# Side-chain requirements for binding a hemerythrin-like domain

A helical surface that mixes exposed hydrophobic side chains with charged ones poses a double problem: a binder must cover the nonpolar patches while compensating any charges that it strips of water. The hemerythrin-like domain-containing protein from a Rhodospirillales bacterium presented such a site to a 68-residue minibinder.

Target sequence: MTTTPAEVLDAQVGDPAIDHDHKLIEELILALREAIVSGDNEAQAELGEALVRHVRTHFAVEELLMRLYRYPGAAAHAEEHAAVRDRLKRIAWDLTSGDTDAALRDLDELLAWRTTHMTEADVAYRQYLCATGIFRSGA

Starting binder: MTFEERVERAALRVLRGWGRVADPDDPSEDDTIVYRLDDGSVLVLDFYQIESRRAELIEQILRELDDD

The two are predicted to dock like this:
Amino acid sequence: MTTTPAEVLDAQVGDPAIDHDHKLIEELILALREAIVSGDNEAQAELGEALVRHVRTHFAVEELLMRLYRYPGAAAHAEEHAAVRDRLKRIAWDLTSGDTDAALRDLDELLAWRTTHMTEADVAYRQYLCATGIFRSGA
Amino acid sequence: MTFEERVERAALRVLRGWGRVADPDDPSEDDTIVYRLDDGSVLVLDFYQIESRRAELIEQILRELDDD
């Protein structure tokens, strides 16, 4: 009647805590998009700042953990994150400059990136953790 | 110091409170991560704790950044 840590993780495809963090970022993207479309400048400024802080924090934490876990794909993952950081800078510039069409396009691309990141990069990372025994008891 | 460097420092401070500091000679544990601190000791972390509480880690980091 004992559930191992590996069995718990297997039963919860896409660790709930990781999924919650990615869902928060998605919610911020969608909320910012709505604020732009509706012309709500106060919400736009607040949501833009929140999105940037959360994405940059999420990336920095993930990159740190990948180094701690010695993930071989960490460099390629960090390059993908760097491209997204550049997109965030463009979004902030476009909003400050009043180019809402460009900002919306970049937000839609960020949302599409999140979906691909979840389905390809995050799966590869989790498969590495399982293969190296980081998820398993044993020593 | 860049924003990312501030996040990394805050993350390690939070993780230091979640884990334990151990002798560098034999820190191995099942399901743990080992990180060497500046004073030569090692930080031992429970991987399941970190990953199951990642959203909480990020929230705590953001609070620490606000406090400088």
């Amino acid at each position: 009647m004992t559930t191992t840590p590996a069995e718990v993780l297997d039963a919860q495809v896409g660790d709930p805590a990781i999924d919650h963090d990615h869902k928060l970022i998605e919610e911020l993207i969608l909320a910012l998009r709505e604020a732009i479309v509706s012309g709500d400048n106060e919400a736009q400024a607040e949501l833009g700042e929140a999105l940037v802080r959360h994405v940059r924090t999420h990336f920095a934490v993930e990159e740190l953990l990948m180094r701690l876990y010695r993930y071989p794909g960490a460099a390629a993952h960090a390059e993908e994150h760097a491209a997204v950081r550049d997109r965030l800078k463009r979004i902030a510039w476009d909003l400050t400059s009043g180019d809402t069409d460009a900002a919306l396009r970049d937000l839609d691309e960020l949302l599409a990136w999140r979906t691909t990141h979840m389905t390809e990069a995050d799966v590869a990372y989790r498969q590495y953790l399982c293969a190296t025994g980081i998820f398993r008891s044993g020593a | 110091m860049t924003f990312e460097e501030r996040v990394e420092r805050a993350a390690l401070r939070v993780l230091r409170g979640w884990g334990r500091v151990a002798d560098p000679d034999d820190p191995s544990e099942d399901d743990t991560i080992v990180y060497r601190l500046d004073d030569g000791s090692v930080l031992v972390l429970d991987f399941y704790q970190i990953e199951s509480r990642r959203a909480e880690l990020i929230e705590q980091i953001l609070r620490e950044l606000d406090d400088d």

All structures and binding outcomes described here were predicted by computer, and none was measured.

In the starting model, the binder's first helix lay against target residues from Arg56 to Arg67, its second strand met Leu68 and Tyr69, and its second helix stretched from the target's Phe135 loop to Arg53. Each step was compared with the baseline, the best design up to that point, and replacements were carried forward only where stated.

## 1. E4D + D31E

With E4D + D31E, computed binding went down. Binder Glu4 had formed salt bridges with target Arg56 and Arg85 and packed against Ala60 and Arg85. Aspartate, one methylene shorter, kept only the Arg85 bridge. Lost reach was a plausible cause, although the binder's loop also gave up its faint target contacts at position 31.

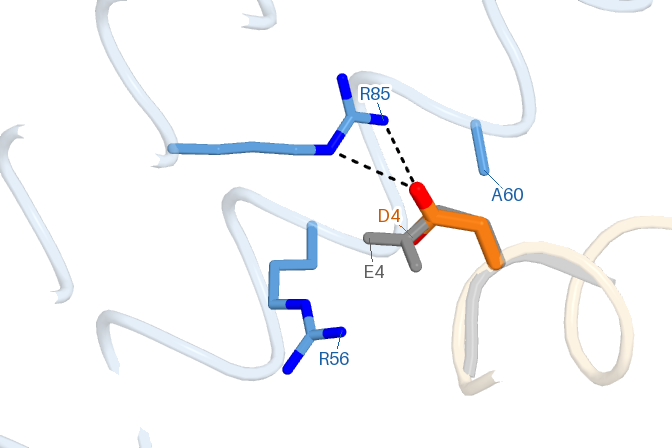
E4D beside target Arg56, Ala60 and Arg85, with the old side chain gray, the new one orange and target residues blue. Here and below, any dashes link polar atoms that lie close in one sampled model; the text follows the consensus of the predictions, so the two can differ.

## 2. E51M + L57N

Computed binding fell sharply after E51M + L57N. Binder Glu51 had packed against and hydrogen-bonded to target Tyr69, whereas methionine, a poor hydrogen-bond acceptor, found no stable partner. Asn57 lost leucine's light touch on target Val61. The binder shifted, and its Arg54 no longer bridged to target Glu62. Either replacement could have contributed.

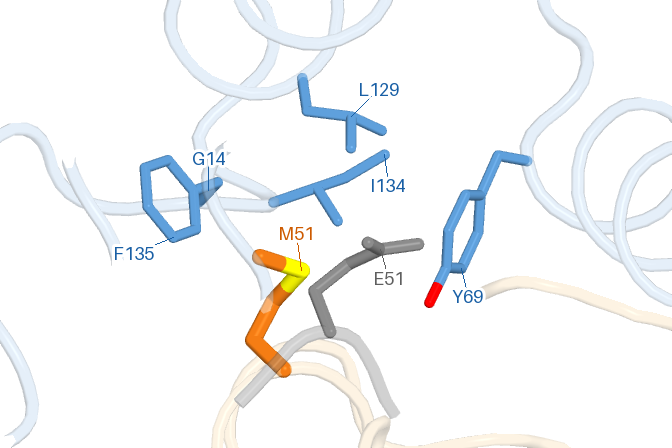
E51M near target Tyr69, Leu129, Ile134 and Phe135, with the old binder superimposed on the new pose.

## 3. S52A

S52A left computed binding essentially unchanged. The binder's serine had only grazed target Asp15 and Ala17, and alanine still grazed Ala17, so the hydroxyl appeared dispensable.

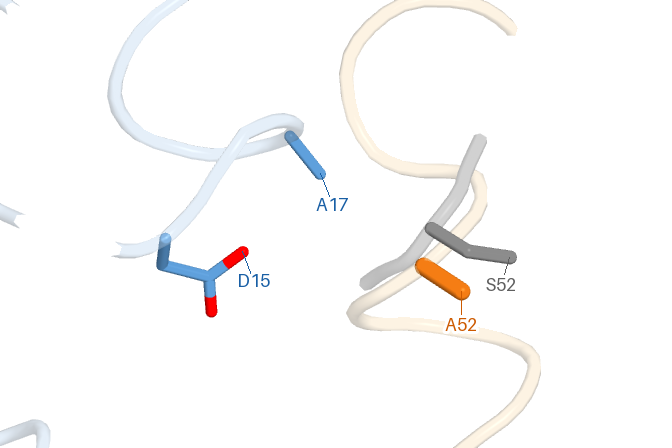
S52A beside target Asp15 and Ala17.

## 4. L45S + F47V

Computed binding held level with L45S + F47V. Binder Phe47, in the second helix, had packed against target Tyr69, Leu129, Ile134 and Phe135, and valine retained Tyr69 and Ile134. Binder positions 45 and 33 both lost contact with target Leu68, while Glu51 gained a hydrogen bond to target Tyr125. The reduced hydrophobic coverage carried no evident net cost.

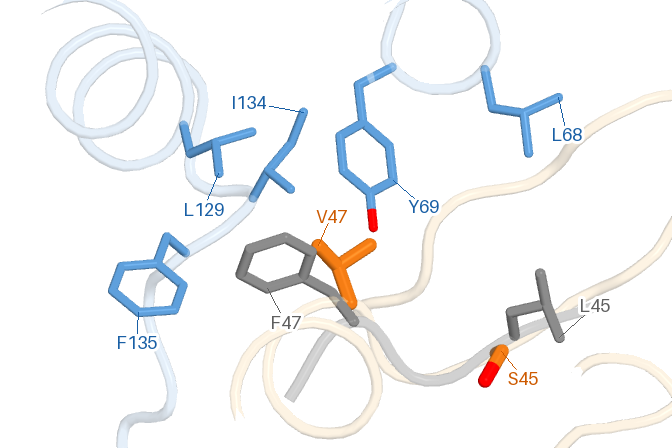
L45S + F47V with target Leu68, Tyr69, Leu129, Ile134 and Phe135.

## 5. Y48L

Y48L made no appreciable difference to computed binding. Binder Tyr48 had packed against target Pro5 and Phe135 and hydrogen-bonded to the backbone of Phe135 and Arg136. Leucine maintained none of this, suggesting that these interactions contributed little.

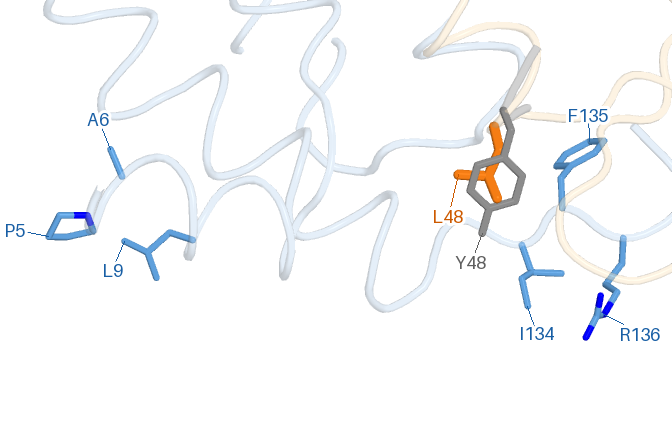
Y48L near target Pro5, Phe135 and Arg136.

## 6. I58L

After I58L, computed binding stayed about the same. Moving the side chain's branch point transferred its packing from target His58 to Thr57. Binder Ile61 gained contact with target Val61, while the salt bridge from binder Arg54 to target Glu62 disappeared. These changes may have offset one another.

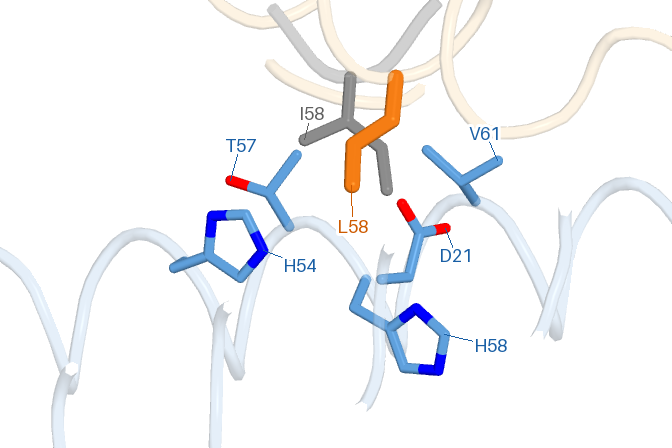
I58L among target His54, Thr57, His58 and Val61.

## 7. L62F

L62F had a neutral effect on computed binding. Binder Leu62 had rested on target His54 and Thr57, and phenylalanine also reached Arg53. The ring was accommodated, but the extra contact brought no apparent advantage.

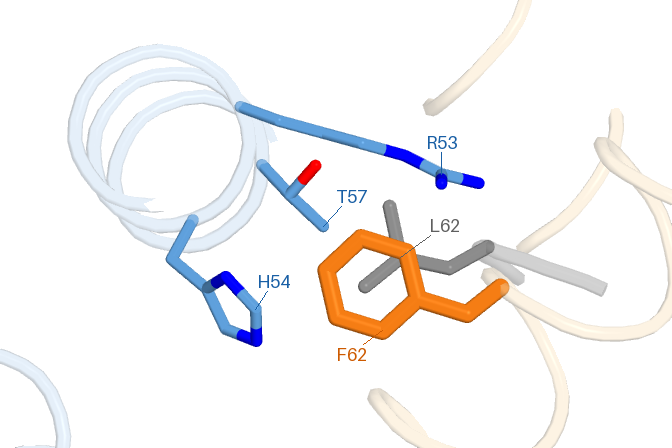
L62F against target Arg53, His54 and Thr57.

## 8. F47A

With F47A, computed binding went up, and this design became the baseline. Alanine kept the contact with target Tyr69 but relinquished Leu129, Ile134 and Phe135. At the far end of the interface, binder Phe3 and Leu62 both gained packing against target Arg53. Removing the ring may have let the binder settle differently, since the local contacts alone did not explain the gain.

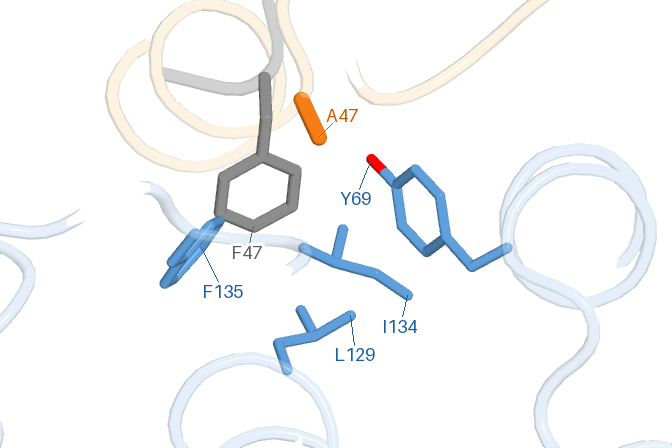
F47A facing target Tyr69, Leu129, Ile134 and Phe135.

## 9. L37F + I58L

L37F + I58L produced no clear change in computed binding. Binder position 37, on the second strand, had no lasting target contact in either form. Leu58 exchanged target His58 and Val61 for His54 and Thr57. Binder Phe3 and Leu62 lost their new contacts with target Arg53, which cast doubt on the importance of those contacts in the preceding step.

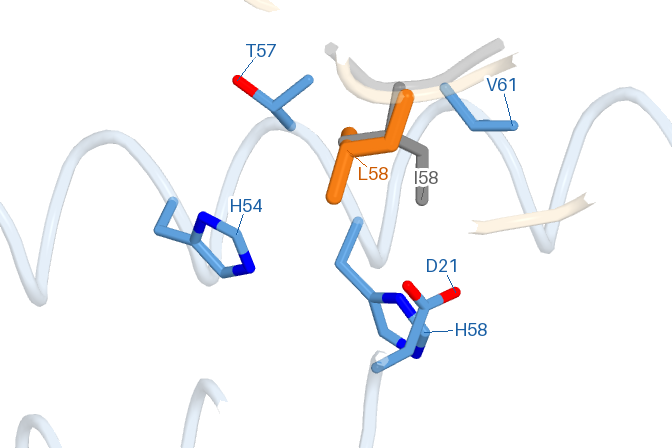
I58L with target His54, Thr57, His58 and Val61.

## 10. A47F + I58M

Computed binding was little altered by A47F + I58M. The restored binder ring packed against target Tyr69 and Ile134, and Met58 lay on Thr57 and His58 in place of His58 and Val61. Binder Arg54 lost its salt bridge, while Ile61 gained contact with target Val61. Any cost of phenylalanine thus seemed either context-dependent or balanced by methionine.

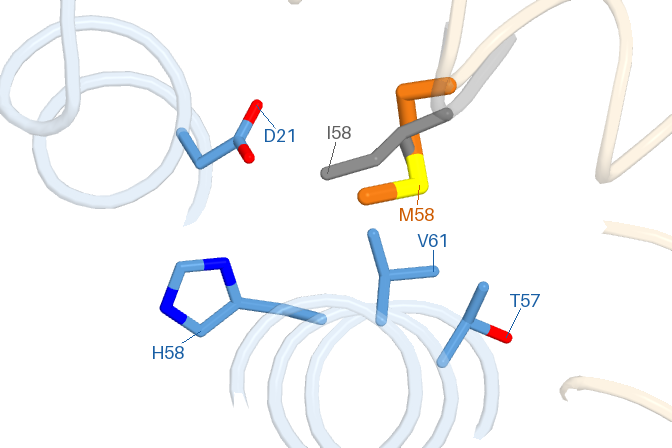
I58M near target Asp21, Thr57, His58 and Val61.

## 11. A55N + E56I

A55N + E56I did not noticeably move computed binding. Binder Ala55 had brushed target His20 and Asp21, and the larger asparagine packed against His20. Binder position 56 stayed clear of the target whether acidic or hydrophobic. Both positions appeared peripheral.

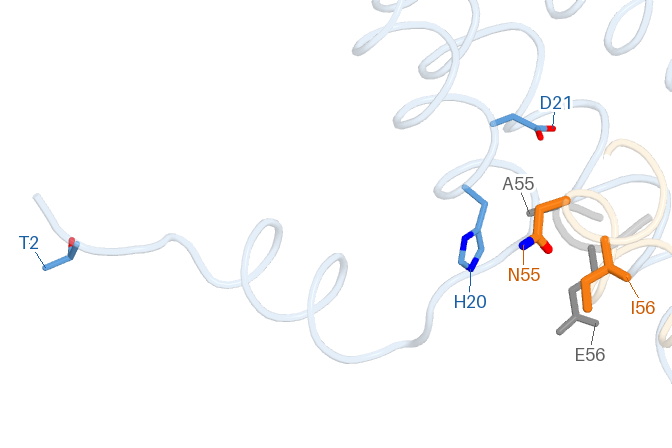
A55N + E56I with target Thr2, His20 and Asp21.

## 12. Y48F

Computed binding remained steady with Y48F. Both binder rings packed against target Phe135, so the tyrosine hydroxyl seemed unnecessary, consistent with the earlier tolerance of leucine.

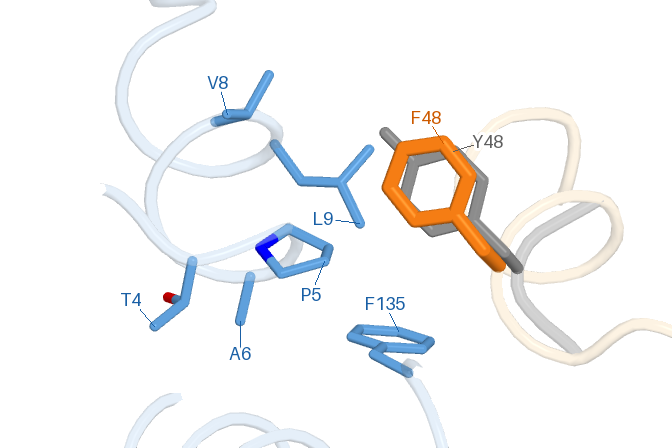
Y48F near target Pro5, Leu9 and Phe135.

## 13. D30P + I61V

D30P + I61V raised computed binding, and both replacements joined F47A in the new baseline. Binder Ile61 had by then only skimmed target Thr57 and Val61, whereas the smaller valine packed against Thr57. Binder Leu57 also came to rest on target Val61. Pro30 lost aspartate's marginal contact with target Arg136 but may have stiffened the binder's loop. Closer helix packing and a more constrained loop could not be separated as explanations.

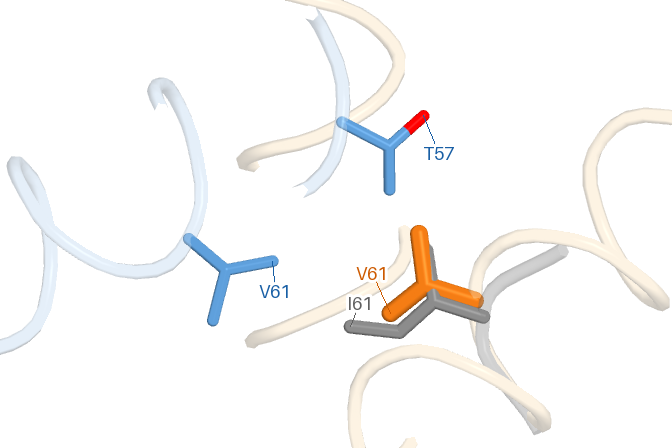
I61V opposite target Thr57 and Val61.

## 14. E4W + R53K

Computed binding dropped with E4W + R53K. Binder Trp4 packed against target Phe59 and Ala60 but could not replace glutamate's salt bridges to Arg56 and Arg85. Binder Val7 and Leu12 also lost packing against target Thr57 and Leu64, respectively. Since binder Lys53 merely grazed target Ala17, position 4 was the likelier cause, and the result with aspartate likewise suggested a need to pair both arginines.

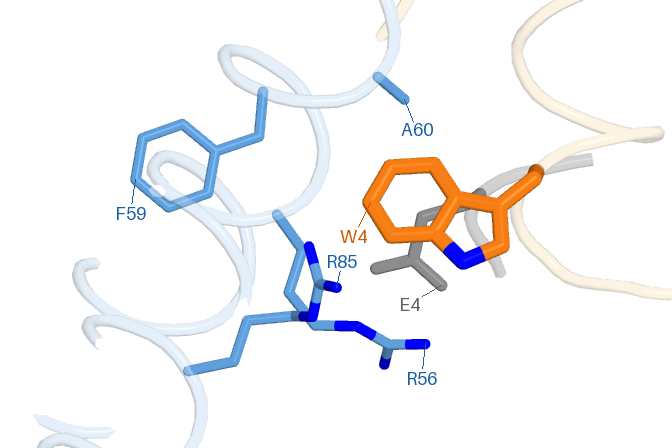
E4W among target Arg56, Phe59, Ala60 and Arg85.

## 15. Y48F + A55E

Y48F + A55E left computed binding much as it was. Binder Phe48 kept target Phe135 and traded Ile134 and Arg136 for Pro5. Binder Glu55 packed against and hydrogen-bonded to target His20 and made a backbone hydrogen bond with Asp21. It also placed a negative charge near that aspartate, and repulsion may have cancelled the benefit.

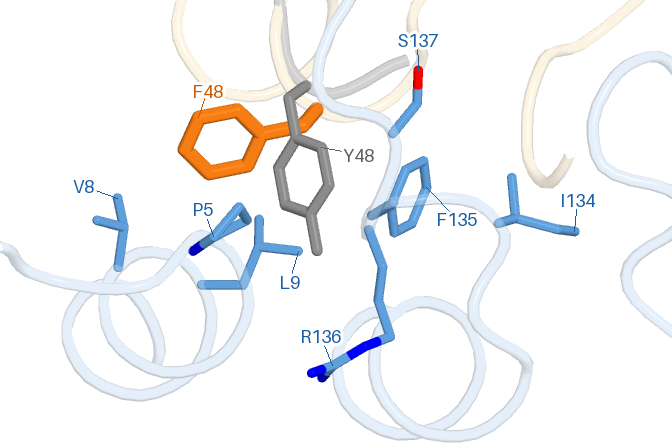
Y48F near target Pro5, Ile134, Phe135 and Arg136.

## 16. A47F + I50F

After A47F + I50F, computed binding went down. Binder Phe47 kept packing against target Tyr69 and added a backbone hydrogen bond to it, but lost alanine's contact with Ile134. Binder Phe50 retained isoleucine's contact with target Leu65 and also reached Tyr69. Two rings may have crowded this tyrosine, although the contacts did not establish a clash or single out either replacement.

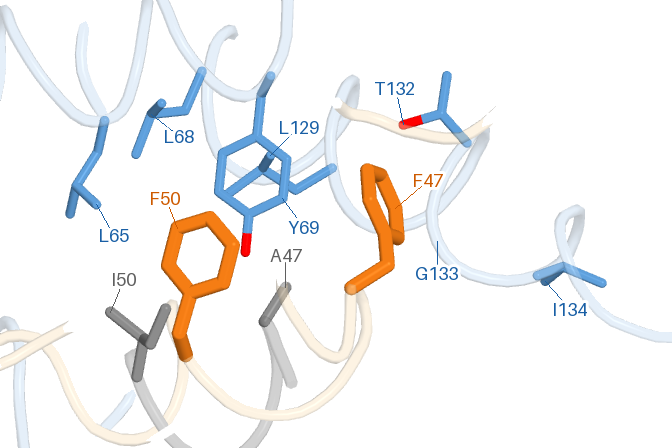
A47F + I50F around target Leu65, Leu68, Tyr69 and Ile134.

## 17. E8D + L62Y

E8D + L62Y lowered computed binding. Binder Asp8 preserved the salt bridge to target Arg67 but lost glutamate's packing against Leu64. Along the same helix, Glu4 and Val7 lost contact with target Ala60 and Thr57, respectively. Binder Tyr62 touched target Arg53, His54 and Thr57, just as leucine had. The earlier tolerance of phenylalanine there pointed toward the shortened acid, though a penalty from tyrosine's hydroxyl remained possible.

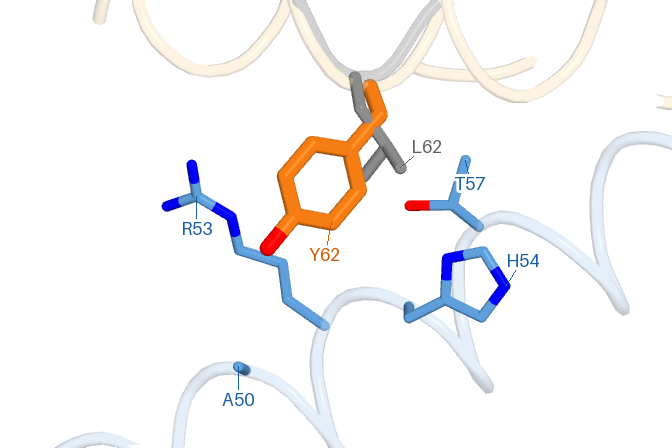
L62Y beside target Arg53, His54 and Thr57.

## 18. F3K + L65S

Computed binding declined with F3K + L65S. Binder Phe3 had packed against target Arg56, and lysine did so too, but brought a like charge close to it. Binder Glu4 lost its packing against target Ala60, and Ser65 gave up leucine's slight contact with target Thr57. Repulsion was a reasonable, though unisolated, explanation.

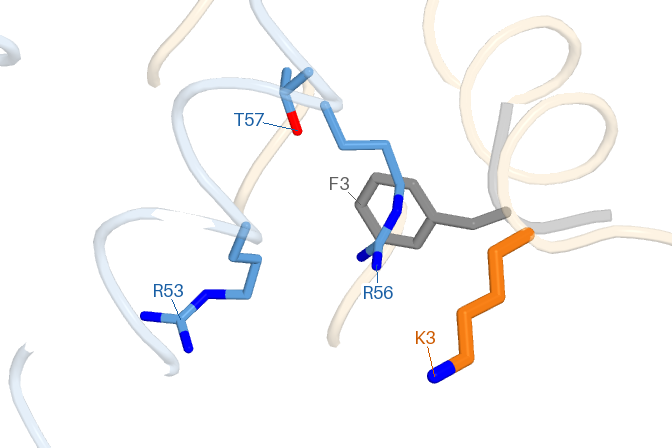
F3K near target Arg53, Arg56 and Thr57.

## 19. F3R + R54F

With F3R + R54F, computed binding went down. Binder Arg3 still packed against target Arg56, but again put a cation where a neutral ring had been. Binder Arg54 had combined packing against target Ile18, Glu62 and Leu65 with a salt bridge to Glu62. Phenylalanine extended the packing to Ala17, His58 and Val61 but could not compensate the carboxylate. That bridge had been lost without penalty before, so covering the charge with a nonpolar ring, or the replacement at position 3, may have mattered more.

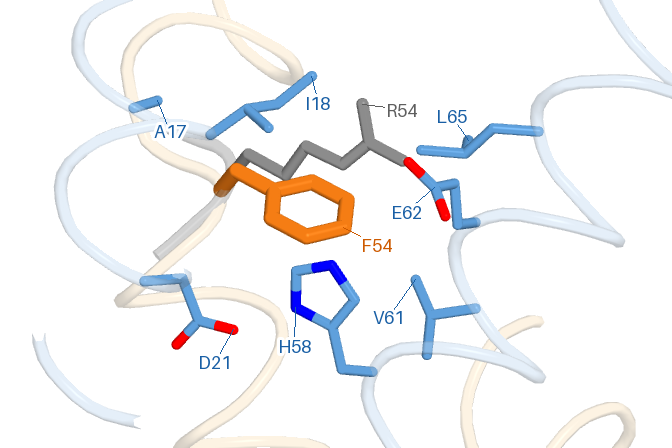
R54F among target Ala17, Ile18, His58, Val61, Glu62 and Leu65.

## What the predictions favored

The best design carried D30P + F47A + I61V. Its computed binding was higher than that of the starting binder, and its interface was predicted with confidence.

Final binder: MTFEERVERAALRVLRGWGRVADPDDPSEPDTIVYRLDDGSVLVLDAYQIESRRAELIEQVLRELDDD

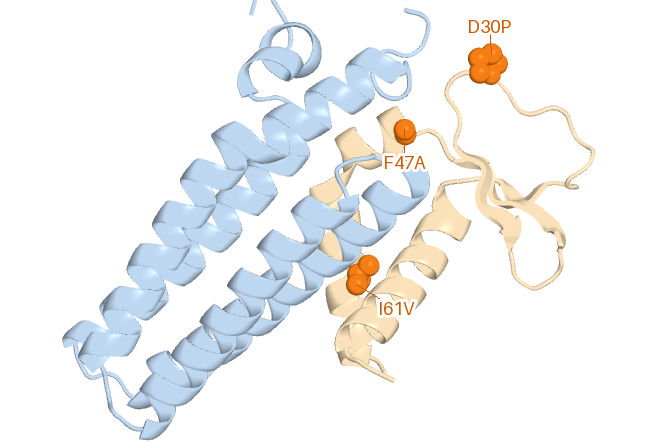
The final complex, with the target pale blue, the binder pale orange and side chains that differ from the start as orange spheres.

On the binder's first helix, the predictions favored acids with sufficient reach: Glu4 spanning target Arg56 and Arg85, and Glu8 pairing with Arg67 while lying across Leu64. Neutral Phe3 covered target Arg56. Binder Val7 and Leu12 supplied nonpolar packing against target Thr57, Ala60 and Leu64, as did Ile33 and Tyr35 against Leu68.

On the second helix, the favored arrangement combined polar anchors with modest hydrophobic side chains. Binder Glu51 hydrogen-bonded to target Tyr69 and, in the final model, bridged to Arg126, while binder Arg54 and Asp66 paired with target Glu62 and Arg53. Binder Ala47 sufficed beside target Tyr69, with Ile50 on Leu65, Leu57 on Val61, and Val61 on Thr57. Binder positions 48, 52, 55, 58 and 62 tolerated alternatives.

The predictions argued against shortening or removing the binder's glutamates at 4, 8 and 51, placing a cation at 3, putting a ring at 54, or installing rings at both 47 and 50, although each warning rested on paired replacements. Overall, they favored matched charges and compact packing over added bulk.